# Designing a minibinder for a chalcone isomerase domain protein

The target is a chalcone isomerase domain-containing protein from Simiduia agarivorans, possibly a single domain of the full protein. Its site combines a turn between strands, bearing a tryptophan and a phenylalanine, with a neighbouring helix and loops that carry charged residues.

Target sequence: MGCEKPADLVQVGEGKLRVWGFSIYTATSYRCADTRLGDGSQVQGPFMLSLTYARDIDRNALLDATRDQWQRLGLAKDQGPAWLSALASLWPDVKKGDRLSLFIDRAGQSMFYLNDRRLGEIAEPAFGPAFAAIWLHPDASYQQVRTALLGGS

The starting design is a helical minibinder of 87 residues: NINVKGLSKEERKGLIDNFPGGRIALRVILQEDPDSKDFTPQERKNYLKIREFLREYDEKKDKMTEEELAEFLEQFKKMVEEMEKQQ

Computed backbone of the complex, before any changes:
Amino acid sequence: MGCEKPADLVQVGEGKLRVWGFSIYTATSYRCADTRLGDGSQVQGPFMLSLTYARDIDRNALLDATRDQWQRLGLAKDQGPAWLSALASLWPDVKKGDRLSLFIDRAGQSMFYLNDRRLGEIAEPAFGPAFAAIWLHPDASYQQVRTALLGGS
Amino acid sequence: NINVKGLSKEERKGLIDNFPGGRIALRVILQEDPDSKDFTPQERKNYLKIREFLREYDEKKDKMTEEELAEFLEQFKKMVEEMEKQQ
């Protein structure tokens, strides 16, 4: 198995998020060449999702958006508060042009990067799939982005 | 938290709940200068329309019946949906 780190992954798809006519980010998904993402509801590592932001967004907005999406999807009911606390200690404010990336490794550990810098990790295996589901779950809010990230259209 | 002048917590929640990504959109709109170089011409146009709607909403919300308020917010929904179709 030669697929253990972000550089070993291949791009699956890319989707642009616009909200109310504003460009927010371009999302890009990556996987091992010999794996599949399924329907996206329980993505397993190795997997990476990168968001390249088109504008500044403060950390608290990122955290609130994450909370809202987990609540809407019925995910992270018990673990969400602890996971949001961990994200609050990891995430910066993002600036236009920043790339915030999630890498889920083969063991299920999640690592976050800002551009080339490692921000930190969340070791619990349930976190990565629950976070990625925000974009990839069959009921995800941004269906065009989901389709693109799963390799479609 | 997003604090749009004159909107209650309930009104902000309604905007967020009815519009995927509404929280980020409200923060983008409220945080940016109308003359920001980061806006495309169409984005600046959208920004100004949204700001005018929110100003008008704040000015009129205490003078509207419940039905008039629902119609006003429905017009906002339609405006935002058209903005989502833009290139």

All structures here are computed, and each effect on binding is a judgement drawn from how the modelled interface scores, with nothing measured. Each candidate is made from, and compared with, the parent, meaning the best design up to that point. Substitutions always refer to the binder.

1. In the binder's second helix, Arg23 forms salt bridges with target Asp64 and Asp68, and Ala25 rests against target Trp20. In the third helix, Asn46 lies on target Phe22. What does R23E/A25S/N46K do? The candidate scores far below the parent, and no reliable pose emerges, so its contacts cannot be read. Glutamate may be repelled by the aspartates, and serine may suit the tryptophan poorly, but the substitutions cannot be judged separately.

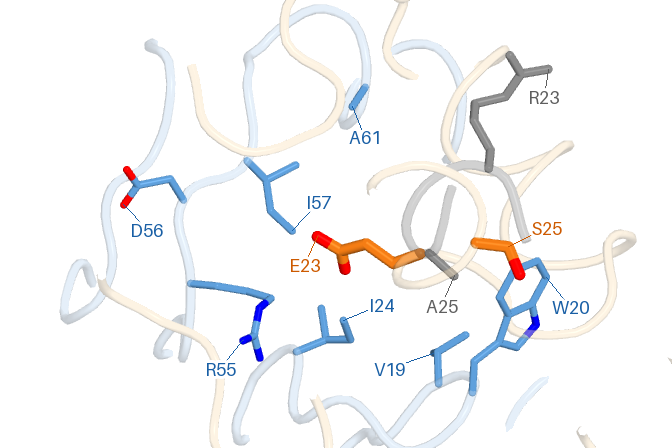
R23E and A25S are overlaid on the parent's pose near target Trp20, Ile24 and Ala61, with old side chains in gray, new ones in orange and target residues in blue. Each close-up shows one of several predicted models, with close polar atoms joined by dashes; only those that persist from model to model count as bonds in the text.

2. Binder Glu43, in the third helix, lies against target Phe22, hydrogen bonds to the backbone of Ser23 and pairs with Arg55. How does E43M fare? It is predicted to diminish binding sharply, leaving the model unsure where the binder sits. Methionine has a similar reach but no carboxylate, which suggests that the polar interactions here help hold the binder in place.

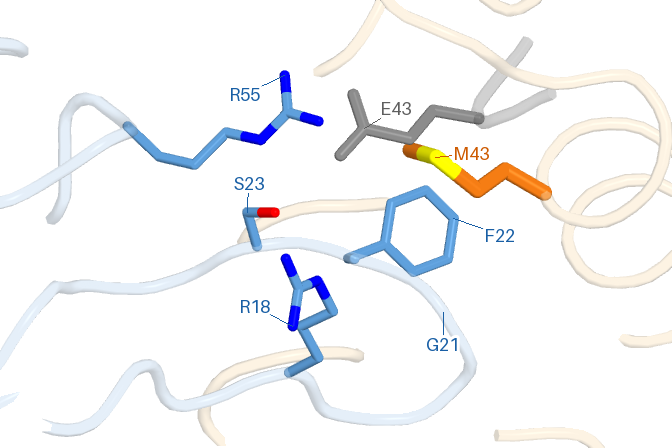
E43M is shown with target Phe22, Ser23 and Arg55.

3. Binder Gln31, in the second helix, makes no consistent contact with the target. What comes of Q31K? This candidate scores above the parent and replaces it. Lys31 has no consistent contact either, while binder Ile29 gains one with target Arg55 and binder Arg27 loses one with target Ala61. These small shifts do not clearly explain the gain.

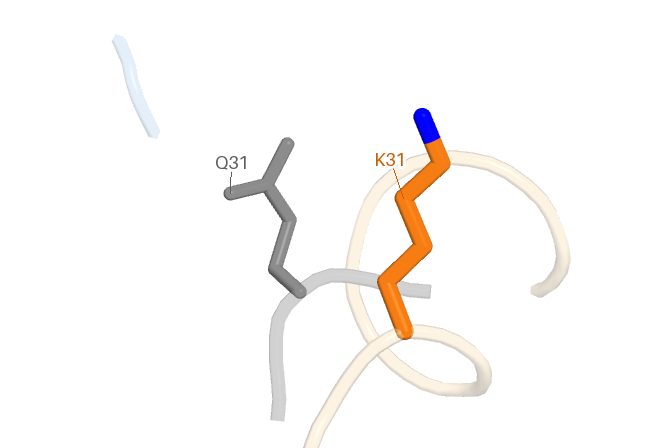
Q31K is shown with no target residue close enough to draw.

4. Binder Pro20, in a loop, grazes target Val19, Trp20 and Tyr142. In the fourth helix, Met83 grazes target Arg18, Trp20 and Gly21, while Glu84 lies against Trp20 and hydrogen bonds to its backbone. Where does P20Y/M83I/E84W land? It scores below the parent. Trp84 keeps the hydrogen bond but now leans on target Gly21 and Phe22, Tyr20 only brushes target Arg72, and Ile83 makes no lasting contact. The binder shifts, forming new salt bridges but losing those contacts that joined its Arg23 to target Asp68 and its Ala25 to target Trp20. The added aromatic bulk may be hard to fit around the turn.

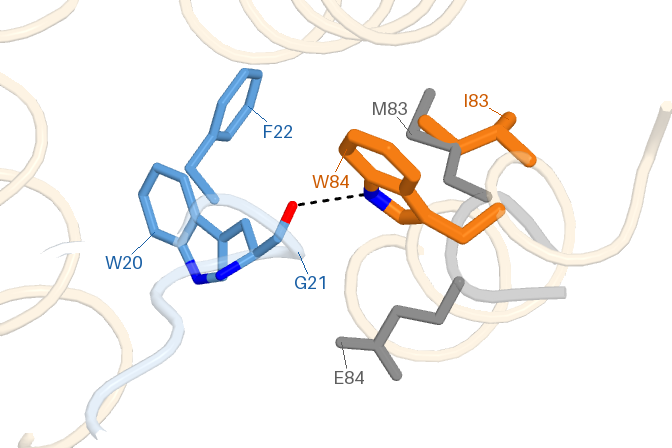
E84W and M83I are shown by target Trp20, Gly21 and Phe22, with the old binder overlaid on the new pose.

5. In the current parent, binder Arg23 lies against target Asp68 and forms a salt bridge with it. What happens with R23Y alone? The substitution is predicted to diminish binding. Tyr23 touches and hydrogen bonds to target Asp64 instead, and binder Leu26 loses contact with target Trp20. A rigid, neutral ring probably fits this acidic helix face less well than a flexible arginine.

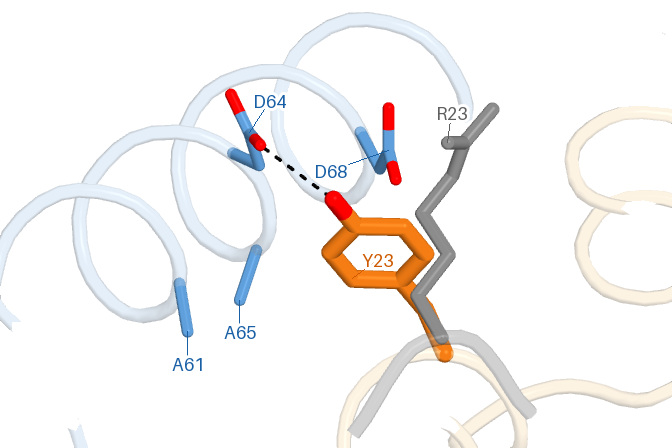
R23Y is shown with target Ala61, Asp64, Ala65 and Asp68.

6. Binder Ile16, in the first helix, touches target Trp20. In the second helix, Val28 lightly contacts target Asp56, Ile57 and Ala61, and Leu30 covers target Trp20 and Phe22. How does I16A/V28I/L30Q compare? It scores about level with the parent, which is retained. Gln30 makes no lasting contact, but Ile28 reaches target Phe22 and Arg55, Ala16 meets target Asp68, and binder Pro20 settles on target Ser141 and Tyr142. Gains and losses may roughly cancel.

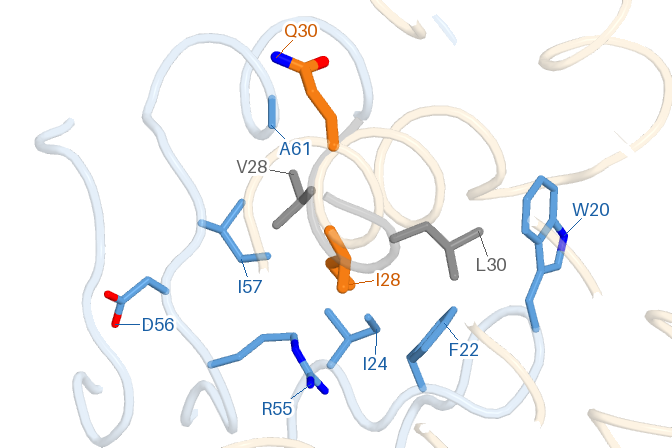
V28I and L30Q are shown among target Trp20, Phe22, Arg55 and Ile57.

7. Binder Glu32, in a loop, pairs with target Arg55. In the third helix, Asn46 skims target Trp20, Gly21 and Phe22, and Tyr47 rests on Phe22. What is the effect of E32M/N46D/Y47L? Predicted binding is greatly diminished. Met32 loses the salt bridge, Asp46 only brushes target Phe22, and Leu47 still lies against that ring. Binder Glu43 also loses its hydrogen bond to the backbone of target Ser23. A new negative charge near Glu43, or the loss of the aromatic ring, could disturb this region, though no substitution is isolated.

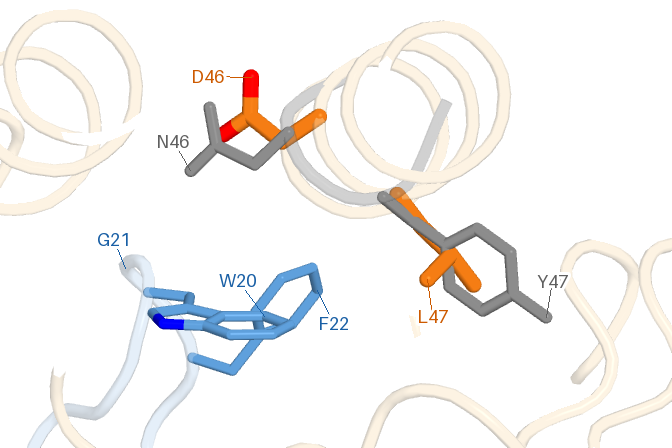
N46D and Y47L are shown with target Trp20, Gly21 and Phe22.

8. Binder Phe19, in the loop before the second helix, makes only glancing contact with target Trp20. Does F19L matter? Predicted binding is essentially unchanged, and the parent stays. Leu19 is just as peripheral, so an aromatic ring seems unnecessary here.

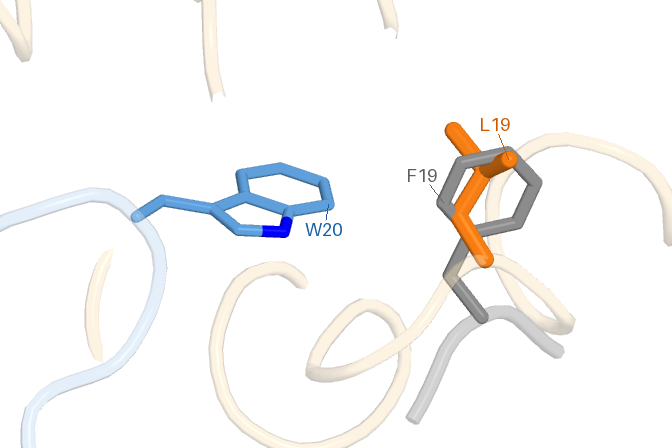
F19L is shown beside target Trp20.

9. Binder Asn18, in the first helix, has no regular partner on the target. What does N18K bring? The candidate scores about the same as the parent and is not kept. Lys18 finds no partner either, so its charge probably faces solvent.

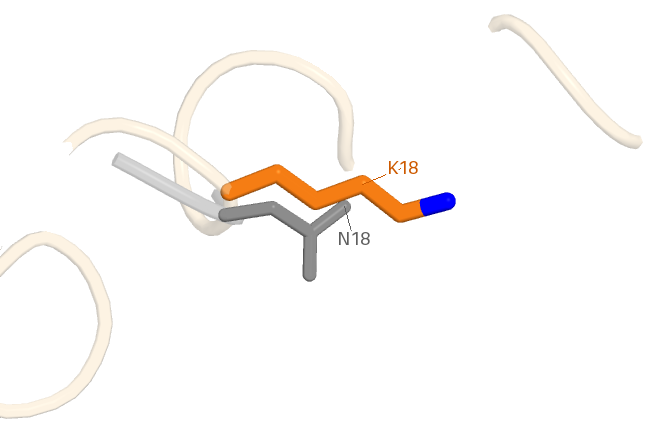
N18K is shown without target residues, since none lies close enough.

10. Binder Arg27, in the second helix, pairs with target Asp64, and Glu32 pairs with target Arg55. Binder Glu84 touches target Trp20 and hydrogen bonds to its backbone. How does R27D/E32N/E84D perform? It is predicted to boost binding and becomes the parent. Asp27 rests on target Asp58 and Ala61 and hydrogen bonds to the Asp58 backbone, despite the nearby like charge, while binder Arg23 takes over the salt bridge with target Asp64. Asp84 touches target Val19 and hydrogen bonds to the backbone of Trp20 and Gly21. Asn32 has no regular contact, so the salt bridge from that position is dispensable in this setting. Short side chains bonding to the target's backbone plausibly explain the gain, but the credit belongs to the set.

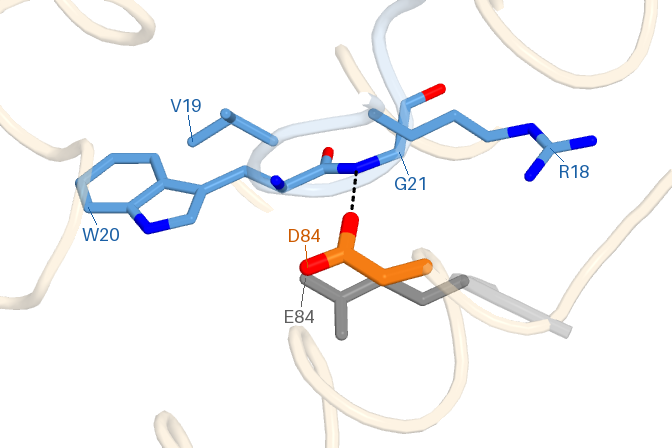
E84D is shown with target Arg18, Val19, Trp20 and Gly21.

11. Binder Leu26, in the second helix, lies against target Trp20. What follows from L26A? The candidate scores below the parent. Ala26 no longer reaches the target, and binder Phe39 loses contact with target Arg55. The smaller side chain likely leaves a gap in the nonpolar cover around the tryptophan.

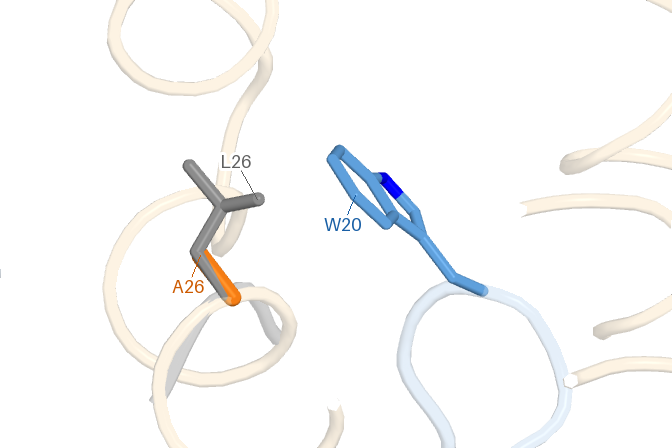
L26A is shown beside target Trp20.

12. Binder Tyr47 rests on target Phe22. What does removing its hydroxyl with Y47F do? There is no clear change in predicted binding, so Tyr47 stays. Phe47 keeps the contact, and binder Lys31 now touches target Asp58. The hydroxyl appears to contribute little.

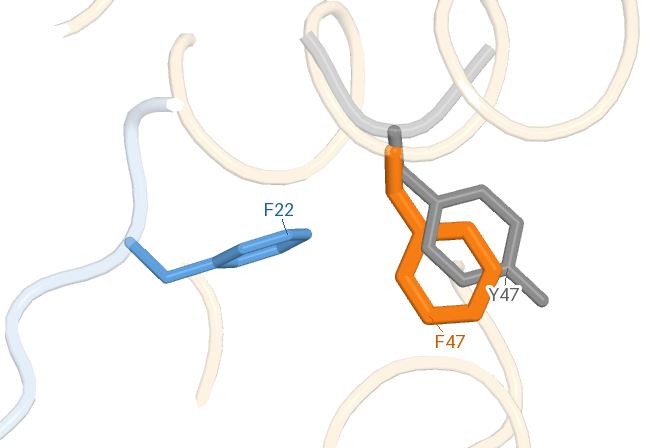
Y47F is shown beside target Phe22.

13. Binder Arg23 now pairs with target Asp64 and Asp68, close to the like charge of Arg67. Binder Val28 touches target Phe22 and Arg55, while the binder's own Asp58, in the third helix, has no regular target contact. How does R23Y/V28I/D58L turn out? It scores far below the parent. Tyr23 and Leu58 make no lasting contact, and Ile28 moves to target Ile57 and Ala65. Binder Ile24 loses target Ile57 and Ala61, and binder Ile16 loses target Trp20. Tyrosine was already unfavorable alone, whereas V28I was tolerated in another combination, so Tyr23 is a likely contributor, though perhaps not the only one.

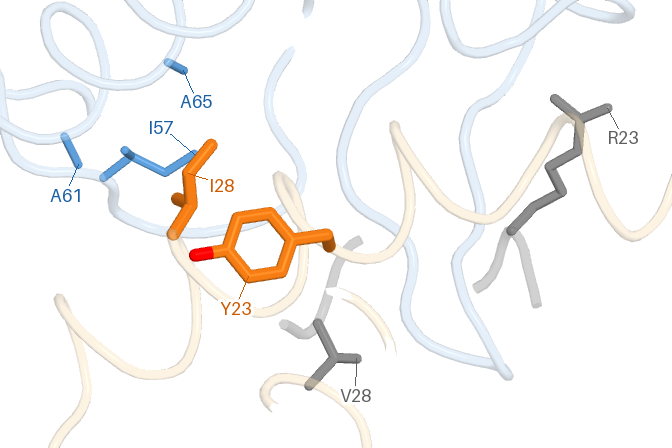
V28I and R23Y are shown near target Ile57, Ala61 and Ala65, with the old binder overlaid on the new pose.

14. Binder Asp27 touches target Ala61 and hydrogen bonds to the backbone of target Asp58, close to that residue's negative charge. What does reversing the charge with D27K do? It is predicted to diminish binding. Lys27 keeps Ala61 and pairs with target Asp64, much as arginine once did, but the backbone hydrogen bond is gone and binder Ile24 loses target Ile57 and Ala61. A short hydrogen-bond acceptor seems to seat the helix better than a long positive side chain.

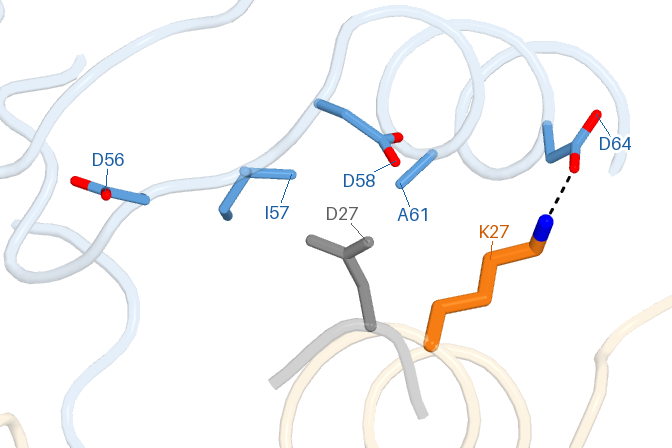
D27K is shown with target Asp58, Ala61 and Asp64.

15. Binder Asn18 now grazes target Asp68, Leu26 lies against target Trp20, and the terminal Gln87 brushes target Arg18. Where does N18K/L26A/Q87N fall? It scores below the parent. Lys18 and Ala26 have no regular contact, and Asn87 still only brushes Arg18. Since L26A was unfavorable alone and N18K was neutral on an earlier parent, the missing leucine is the likeliest cause.

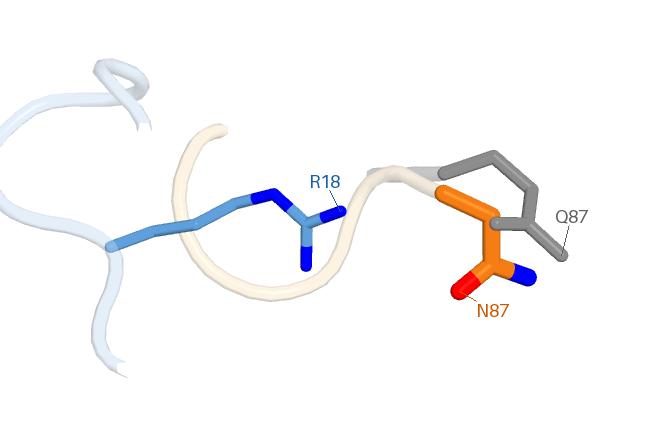
Q87N is shown beside target Arg18.

16. Binder Ala25 sits against target Trp20. What is the result of A25D? The candidate scores far below the parent. Asp25 touches target Val19 instead, and the whole binder shifts. Its Ile16 loses target Trp20, its Ile24 loses the target's Ile24, and its Asp27 loses the hydrogen bond to the backbone of target Asp58. This snug, largely nonpolar spot probably cannot accept a larger, charged group, and the earlier result with the candidate carrying serine is consistent with a dislike of polarity here.

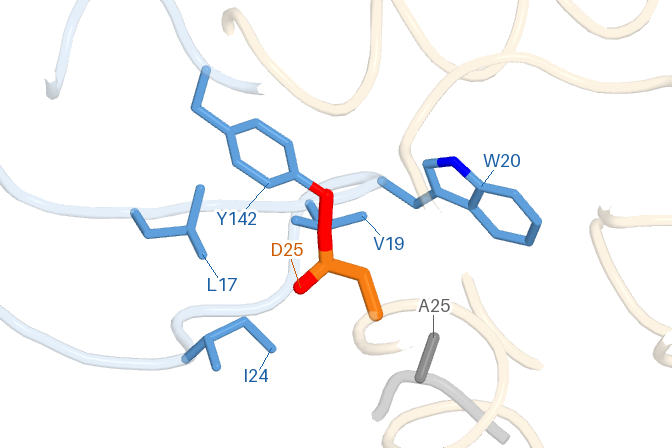
A25D is shown among target Leu17, Val19, Trp20, Ile24 and Tyr142.

17. Binder Glu43 still contacts target Phe22, the Ser23 backbone and Arg55. How does E43D, with the same charge on a shorter side chain, compare? Predicted binding is diminished. Asp43 keeps the Phe22 contact and the Arg55 salt bridge but misses Ser23. Hydrogen bonds from binder Asp38 to target Arg55 and from binder Asn46 to target Gly21 also disappear. Taken with the larger loss for methionine, this suggests that the position needs both glutamate's charge and its length.

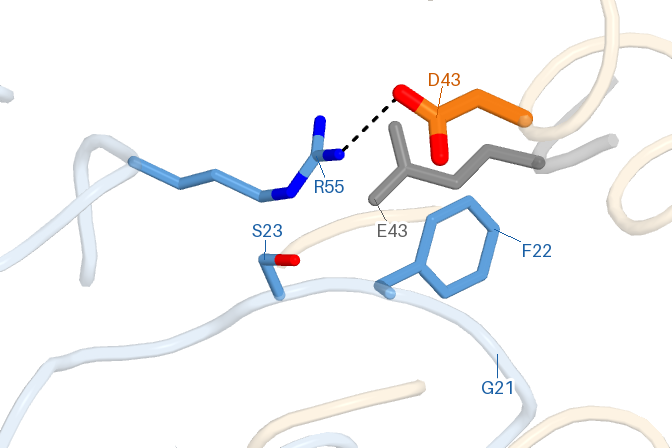
E43D is shown with target Gly21, Phe22, Ser23 and Arg55.

18. Binder Ile16 touches target Trp20, and Arg23 pairs with target Asp64 and Asp68. Binder Ile24, in the second helix, nestles among the target's Ile24, Ile57, Ala61, Leu62 and Ala65. What does I16T/R23M/I24V do? It scores about even with the parent, which is retained. Thr16 only grazes target Trp20 and Arg72, Met23 lies along target Asp64, and Val24 keeps target Ile24 and Ile57. Elsewhere, binder Phe19 gains target Trp20 and binder Asp17 hydrogen bonds to target Arg72, which may offset the losses. The salt bridges at position 23 thus appear replaceable, at least with a flexible side chain in this combination.

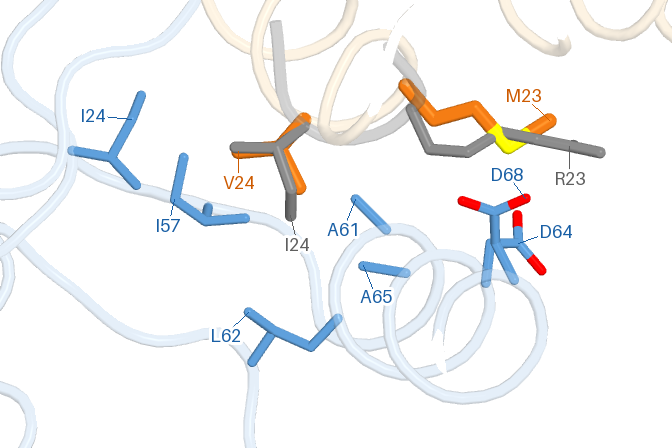
I24V and R23M are shown with target Ile24, Ile57, Ala61, Asp64 and Asp68.

The best design overall is candidate 10, which carries R27D/Q31K/E32N/E84D. It scores far above the starting design, and its interface is predicted with confidence. In this model, binder Lys31 pairs with target Asp58 and hydrogen bonds to the backbone of target Asp56.

Final sequence: NINVKGLSKEERKGLIDNFPGGRIALDVILKNDPDSKDFTPQERKNYLKIREFLREYDEKKDKMTEEELAEFLEQFKKMVEEMDKQQ

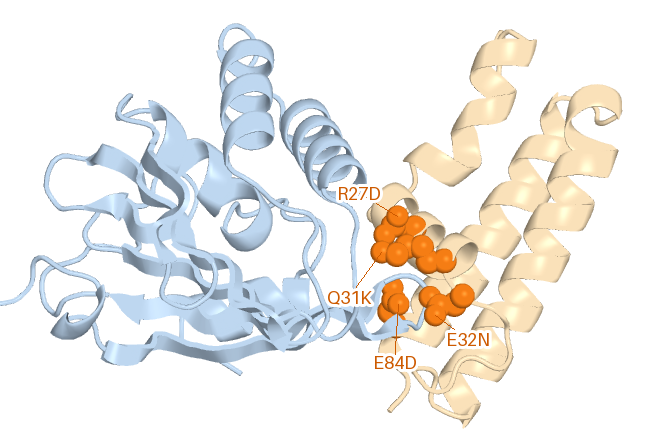
The final complex is shown with the target in pale blue, the binder in pale orange and the side chains that differ from the start as orange spheres.

The predictions favor a binder that wraps target Trp20 and Phe22 in nonpolar side chains. Around Trp20, that means a small alanine at binder position 25 and the reach of leucine at 26, supported in the model by the unvaried Ile29, Ile50, Phe76 and Val80. Against Phe22, tyrosine and phenylalanine serve equally at position 47. A branched nonpolar residue at 24 fits the patch around target Ile57.

Among polar contacts, the predictions favor side chains that meet the target's backbone: glutamate at binder position 43, which reaches Ser23 while pairing with Arg55, and aspartate at 27, which bonds to Asp58. Aspartate at 84, bonding to the Trp20 and Gly21 backbone, is supported only as part of a set. Lysine is preferred to glutamine at 31, and arginine suits 23, although methionine was tolerated there in combination. Binder positions 16, 18 and 19 appear forgiving. The predictions disfavor aspartate at 25, trimming Leu26, shortening or neutralizing Glu43, tyrosine at 23, and giving up the backbone hydrogen bond at 27 for a lysine salt bridge.